Side-chain swaps in a minibinder for a bacterial cyclic nucleotide-binding domain-containing protein

The target was a bacterial cyclic nucleotide-binding domain-containing protein.

Target sequence: MAEDDSGRQAPVDGADARALLAEIDLFRGLPPEHLERLIAIGKEREYAKNDTIFSEGDVGDTFYLILSGAVRISRIVPGMGEEALAVLRPPAYFGEMSLIDDDPRSATAIVHERCTLFEISRRDLEDLLFVDRDLAYELLWKFVRTLSRRLRATNDKMTFLATTGKF

Starting binder sequence: MSDEFEDFDEEELEFAEELEEALEENGEEDPEEFIDYVEEELEEAVEDYVEKLDDDDSGDDEVREAYMKIIRLASIVKRILIKLEALIQ

Co-folded model of the target and the binder:
Amino acid sequence: MAEDDSGRQAPVDGADARALLAEIDLFRGLPPEHLERLIAIGKEREYAKNDTIFSEGDVGDTFYLILSGAVRISRIVPGMGEEALAVLRPPAYFGEMSLIDDDPRSATAIVHERCTLFEISRRDLEDLLFVDRDLAYELLWKFVRTLSRRLRATNDKMTFLATTGKF
Amino acid sequence: MSDEFEDFDEEELEFAEELEEALEENGEEDPEEFIDYVEEELEEAVEDYVEKLDDDDSGDDEVREAYMKIIRLASIVKRILIKLEALIQ
């Protein structure tokens, strides 16, 4: 089956930002009115390839959703340059610990392919949750579920490696 | 006095160490039950915060402390996740 290339890659403007937001695990299942409130406090920003979004060691206070393009998560190894840890593409996000993360960034985020990011600052989110109890409950609960899923996934992977690592 | 703040007190650091050890040492323990316990603690902290948001008698200090409890517990889990994920790499 021939792939229709027209239109799928052309809109890098985030025309489907709401649809992509709804597909992210952290936000999946939120009622539409809650998603609208999140969209209202965020902002879209475009980045060119190789722009630095943040560097290892920076104080982090922003949650990012990738609406288009790609972001490379890297560490800078002295004497060897950049070591890529991951390349993230829609639907993906990073910095989700911005609700609880006042630690310095543990890696550098660099634009891998021209991208549009949807950005929510921690302060703006906390202010929203302070006045919107229903959203606070829904979003914080999903955050808890996300942490639990990561714990389970990590534990399962460790068990798998231990079993097969008997090699 | 209680004016000296660290990012995490000694009890929180011990909780983090116990969580990490429970996930690494799992011969007889059921790690899923421990993860359920952690989830319940986080859920209770969220419910406490939301309840205080809706409570006219709760002061801003109480609401903020309830929020910070969520932040502290989740940060412990996050730090352990980062360590474990690095070991798997």
């Amino acid at each position: 089956m021939a792939e229709d290339d027209s239109g799928r890659q052309a809109p890098v403007d985030g025309a489907d930002a709401r649809a992509l937001l709804a597909e992210i695990d952290l936000f999946r299942g939120l009622p539409p009115e809650h998603l609208e409130r999140l969209i209202a406090i965020g902002k879209e920003r475009e980045y060119a390839k190789n722009d630095t979004i943040f560097s290892e060691g920076d104080v982090g206070d922003t949650f990012y959703l990738i609406l288009s393009g790609a972001v490379r998560i890297s560490r800078i190894v002295p004497g060897m340059g950049e070591e890529a840890l991951a390349v993230l593409r829609p639907p993906a996000y990073f910095g989700e610990m911005s609700l609880i993360d006042d630690d310095p960034r543990s890696a550098t985020a660099i634009v891998h392919e021209r991208c549009t990011l949807f950005e929510i600052s921690r302060r703006d989110l906390e202010d929203l949750l302070f006045v919107d109890r229903d959203l606070a409950y829904e979003l914080l609960w999903k955050f808890v579920r996300t942490l639990s899923r990561r714990l389970r996934a990590t534990n399962d992977k460790m068990t798998f490696l231990a079993t097969t690592g008997k090699f | 006095m209680s004016d000296e703040f660290e990012d995490f007190d000694e009890e929180e650091l011990e909780f983090a160490e116990e969580l990490e050890e429970a996930l690494e040492e799992n011969g007889e323990e059921d790690p899923e039950e421990f993860i359920d316990y952690v989830e319940e603690e986080l859920e209770e902290a969220v419910e406490d915060y939301v309840e205080k948001l809706d409570d006219d008698d709760s002061g801003d200090d109480e609401v903020r402390e309830a929020y910070m409890k969520i932040i502290r517990l989740a940060s412990i889990v996050k730090r352990i996740l980062i360590k474990l994920e690095a070991l798997i790499q």

All structures here were predicted, and every outcome came from comparing modelled interfaces, with nothing measured.

The first candidate carried the binder swaps L23M/I71F, and its predicted binding was weaker than that of the starting design, which remained the reference. M23 lost the leucine's light touch on target L151, N155 and M158. F71 kept contact with target I100 and also reached L99, but the binder's R79 lost its salt bridge to target D103. The extra hydrophobic contact may not have covered those losses, though neither swap could be blamed alone.

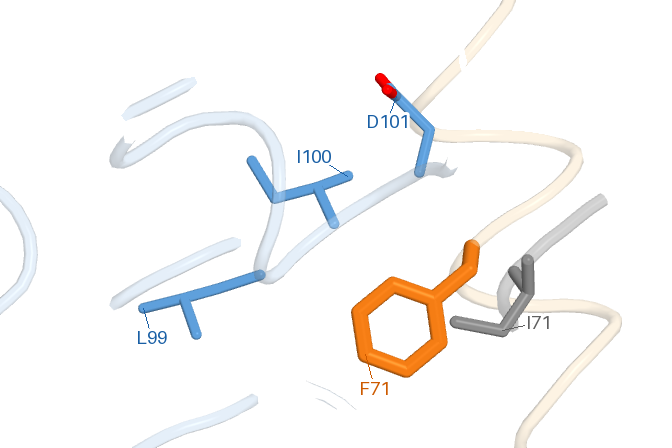
I71F near target L99, I100 and D101, with the old side chain in gray, the new one in orange and target residues in blue. These views use one predicted model apiece and draw its polar contacts as dashes; the text counts only contacts that most of the models share.

Y67D made the binder far less likely to bind, by the model, and was dropped. The tyrosine, on the binder's third helix, had rested against target E126; with aspartate there, the complex could not be modelled reliably. Removing a large ring and putting a negative charge near a glutamate were both plausible causes.

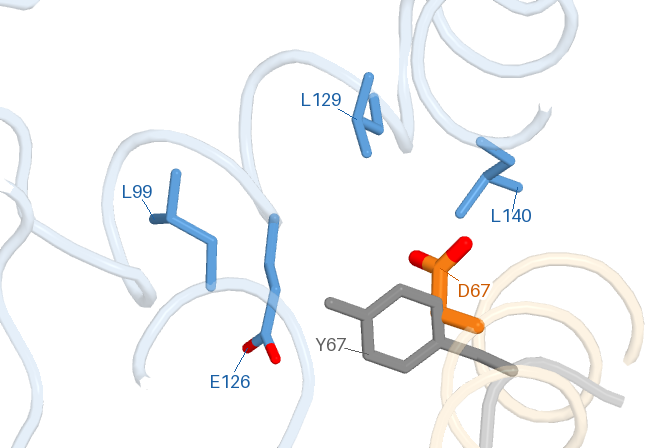
Y67D with target L99, E126, L129 and L140.

With E28P, predicted binding was essentially unchanged, and the reference stood. Neither residue at this binder loop position made steady contact with the target. Contacts shifted elsewhere, including loss of the salt bridge from binder D36 to target R152, to no net effect.

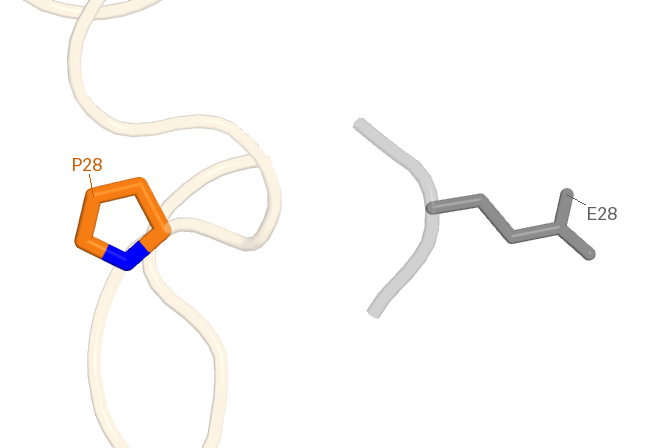
E28P, with the old binder laid onto the new pose and no target residue close enough to draw.

E32D/I88L was expected to bind about as well as the reference and was not kept. Binder E32 had paired with target R152, whereas D32 sat near the like-charged target D156. L88 still met target K157 and M158 but missed L161. A new salt bridge from binder K78 to target D103 may have offset these losses.

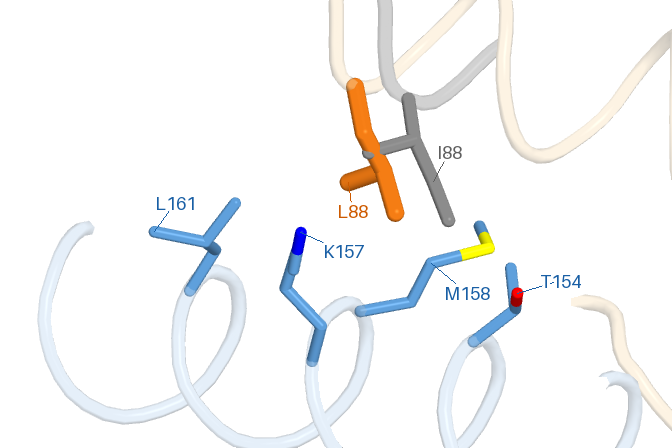
I88L with target T154, K157, M158 and L161.

Y67A/I70A gave much weaker predicted binding and was discarded. The model found no convincing placement once the tyrosine against target E126 and the isoleucine grazing target I100 and L140 were both cut back. Since alanine adds no charge, lost bulk at position 67 offered an explanation shared with Y67D, although I70A could have contributed here.

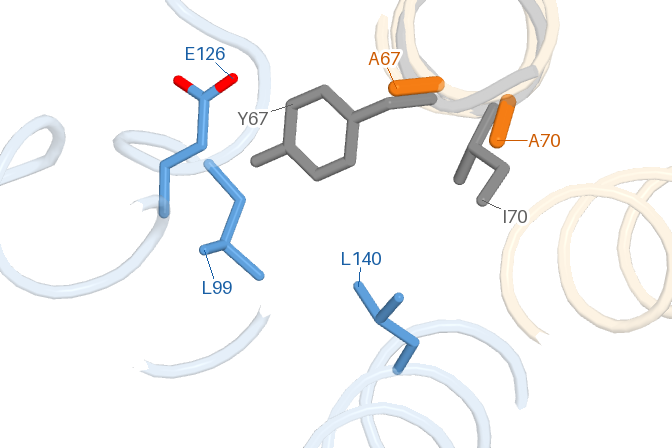
Y67A/I70A laid onto the earlier design's pose, with target L99, E126 and L140.

For E43Q/K78S, predicted binding was stronger, and this candidate became the reference. Q43, on the binder's second helix, stayed against target W141 but gave up the salt bridge to R145. K78 had lain across target M97, I100 and D101, pairing with the aspartate; S78 simply hydrogen-bonded to D101. Binder S75 also gained a hydrogen bond to the backbone of target D102. The smaller residue perhaps let the helix settle against this acidic loop, but the swaps were not tested separately.

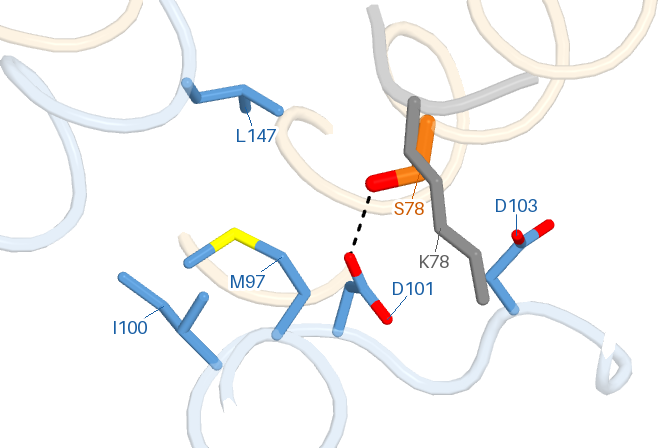
K78S with target M97, I100, D101, D103 and L147.

E25K/S75T made no real difference to predicted binding and was left behind. Binder loop position 25 had no steady partner with either charge. T75 kept the hydrogen bond to the backbone of target D102 while losing the serine's other bond to that residue, apparently at little cost.

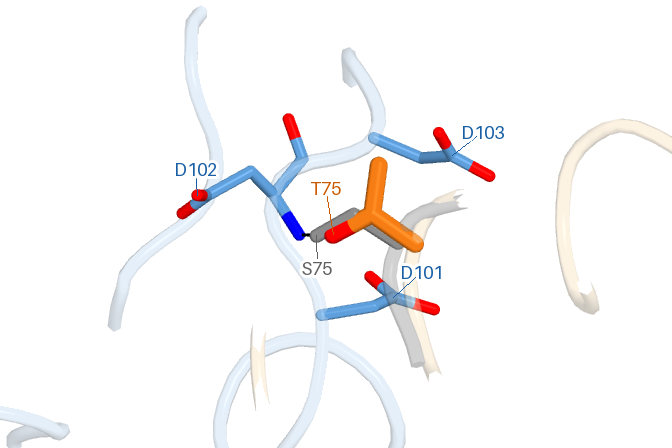
S75T with target D101, D102 and D103.

V46E/R64I was expected to be a far weaker binder, so the reference stayed. Binder V46 had sat against target L140, while binder R64 had paired with target E126 and leaned on F130. No trustworthy complex emerged after the swaps. A carboxylate facing a hydrophobic patch is usually costly, but the lost salt bridge was also a possible cause.

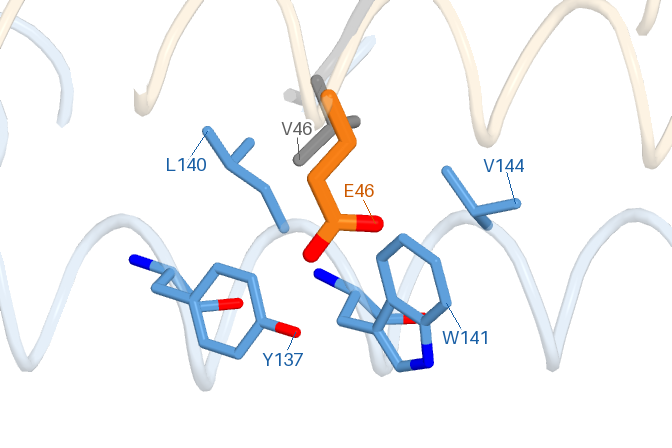
V46E laid onto the earlier design's pose, with target Y137, L140, W141 and V144.

Y49F/D61E/I71V was more likely to bind, by the model, and took over as the reference. Without the hydroxyl, binder F49 kept target L140 and added F130, consistent with a site that suits a nonpolar ring. Position 61 remained without a steady partner, and V71 held the isoleucine's contacts with target I100 and D101. Binder Y67 also gained contact with target F130 and a hydrogen bond to E126. Y49F made the most visible change, though its share was not isolated.

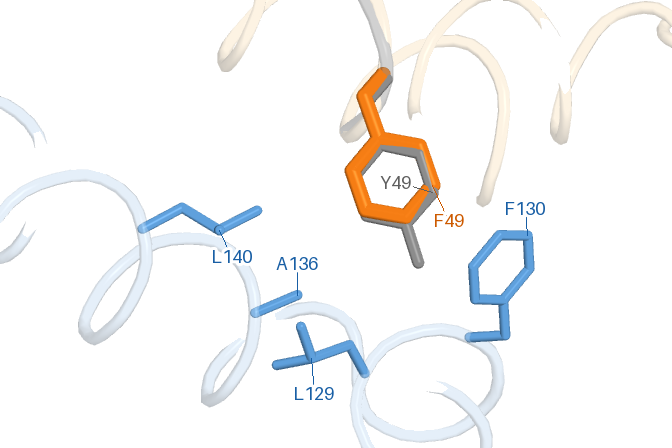
Y49F with target L129, F130, A136 and L140.

E47D/R64I left predicted binding about level and was not adopted. Binder E47 had only brushed target Y137, while D47 hydrogen-bonded to W141. Binder I64 retained just a trace of the arginine's contact with target F130. That R64I was tolerated here pointed to V46E as the likelier cause of the earlier large drop, with the caveat that R64 was not paired with target E126 in this reference.

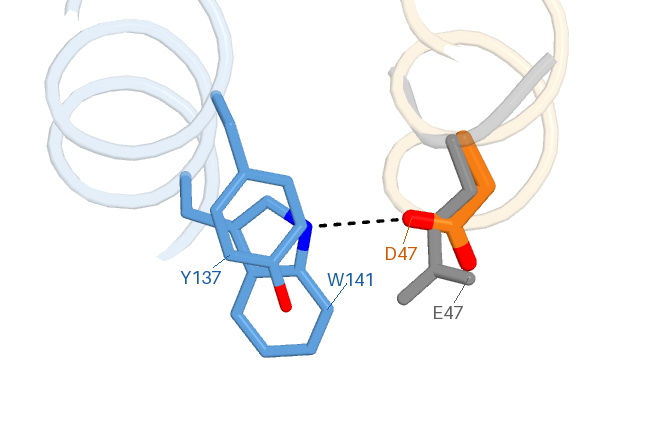
E47D with target Y137 and W141.

The single swap L84F strengthened predicted binding and was carried into the reference. Both side chains lay against target M158, so the local contact did not explain the gain. Elsewhere, binder L19, L23 and I88 picked up target L151, N155 and T154, respectively. The larger ring may have adjusted how the binder's first and third helices met this target helix.

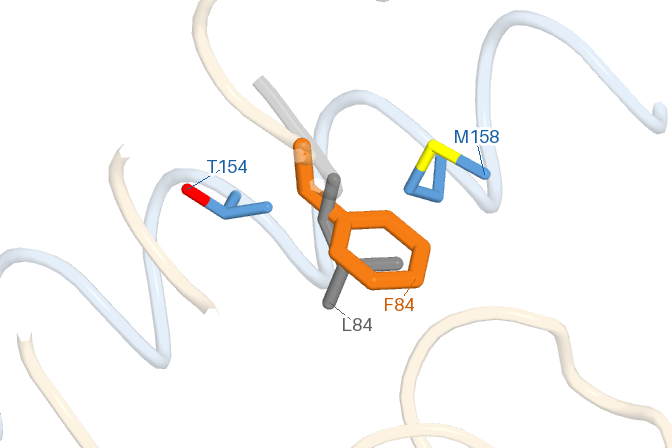
L84F with target T154 and M158.

Predicted binding was stronger with I70F/I82K, which became the reference. Binder I70 had hardly reached target L140, whereas F70 nestled against I100, L140 and V144, apparently filling spare hydrophobic space. Binder position 82 exchanged a contact with target S106 for a salt bridge to D103. Both changes suited their surroundings, and either could have driven the gain. Binder Y67 meanwhile reached target L129 but lost its hydrogen bond to E126.

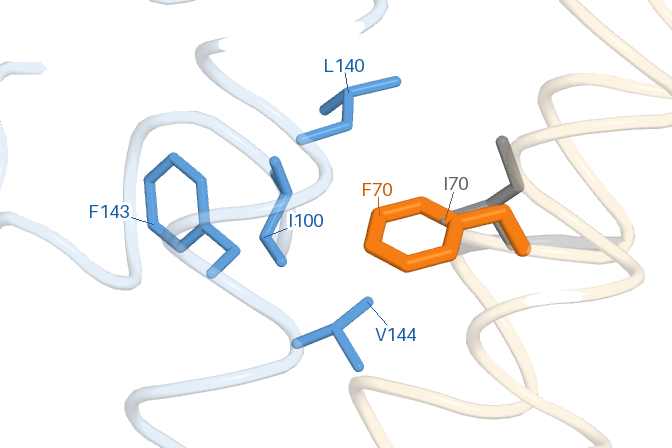
I70F with target I100, L140, F143 and V144.

Q43K/L81Q was about as likely to bind as the reference, by the model, and was set aside. Binder K43 still lay against target W141, as glutamate and glutamine had. Binder Q81 kept target R150 and L151 and added a hydrogen bond to T154, while binder E85 engaged target T154 and K157. However, binder V77 lost target L147 and L151, so polar gains may have been cancelled by poorer hydrophobic packing.

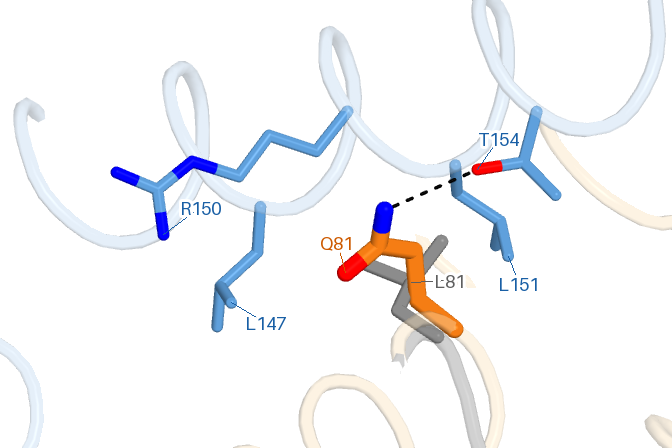
L81Q with target L147, R150, L151 and T154.

After R79K/I88A, predicted binding held roughly steady, and the reference was retained. Binder K79 kept the salt bridge to target D103 but lost the one to D101. Binder A88 still touched target K157 but no longer M158. Neither lost contact seemed essential, although binder E32 and Y67 regained polar links to target R152 and E126 and may have compensated.

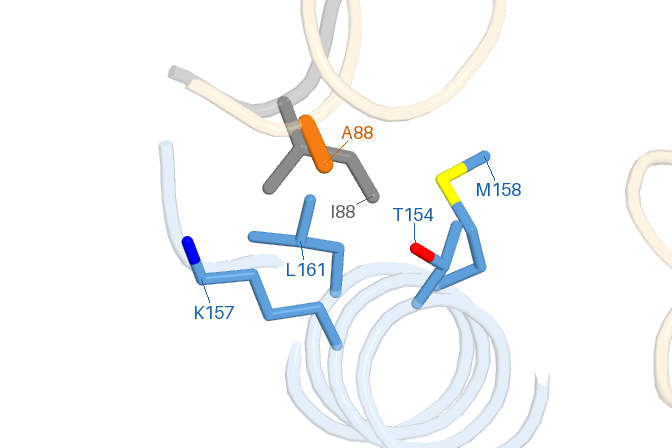
I88A with target T154, K157, M158 and L161.

E39Q/D54L/K82R was expected to be neither a stronger nor a weaker binder and was not taken forward. Binder Q39 stayed against target S148 and replaced a salt bridge to R152 with a hydrogen bond. Binder L54 still lay along target R133 without the charge pairing, and binder R82 preserved the salt bridge to target D103. Each position kept its partners, which probably explained the tolerance.

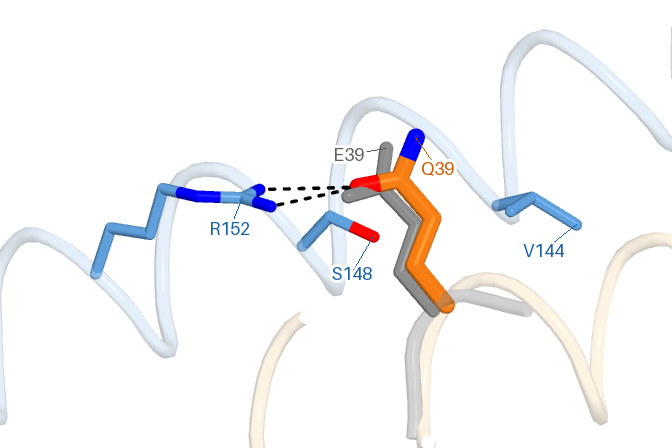
E39Q with target V144, S148 and R152.

The best design overall was therefore the I70F/I82K candidate, which carried E43Q/Y49F/D61E/I70F/I71V/K78S/I82K/L84F relative to the start. Its predicted binding was far stronger than the starting design's, and its interface was modelled with confidence.

Final binder sequence: MSDEFEDFDEEELEFAEELEEALEENGEEDPEEFIDYVEEELQEAVEDFVEKLDDDDSGDEEVREAYMKFVRLASIVSRILKKFEALIQ

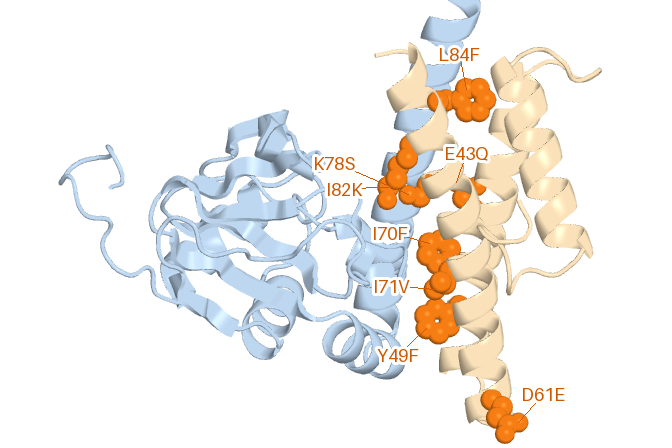
The final complex, with the target in pale blue, the binder in pale orange and side chains that differ from the start as orange spheres.

For this target, the predictions favored a hydrophobic core contributed mainly by the binder's second and third helices. Binder V46, F49, Y67 and F70 gathered around target L140, with the aromatic rings extending to target I100, L129, F130 and V144. Binder L19, I35, V38, V77 and L81 covered target L151. Phenylalanine was favored over leucine at binder position 84, the only gain traced to a single swap, though probably an indirect one.

Around that core, the favored designs met the target's acidic D101 to D103 loop with small serines at binder positions 75 and 78 and basic side chains at 79 and 82, where lysine and arginine both served. Binder D36 and E39 faced target R152, and binder D54 faced target R133, but several peripheral salt bridges could be given up with little predicted cost. Binder positions 25, 28, 43 and 88 were also forgiving. The predictions argued most strongly against replacing binder Y67 with a small or acidic residue and, less certainly, against putting a negative charge at binder position 46, next to target L140.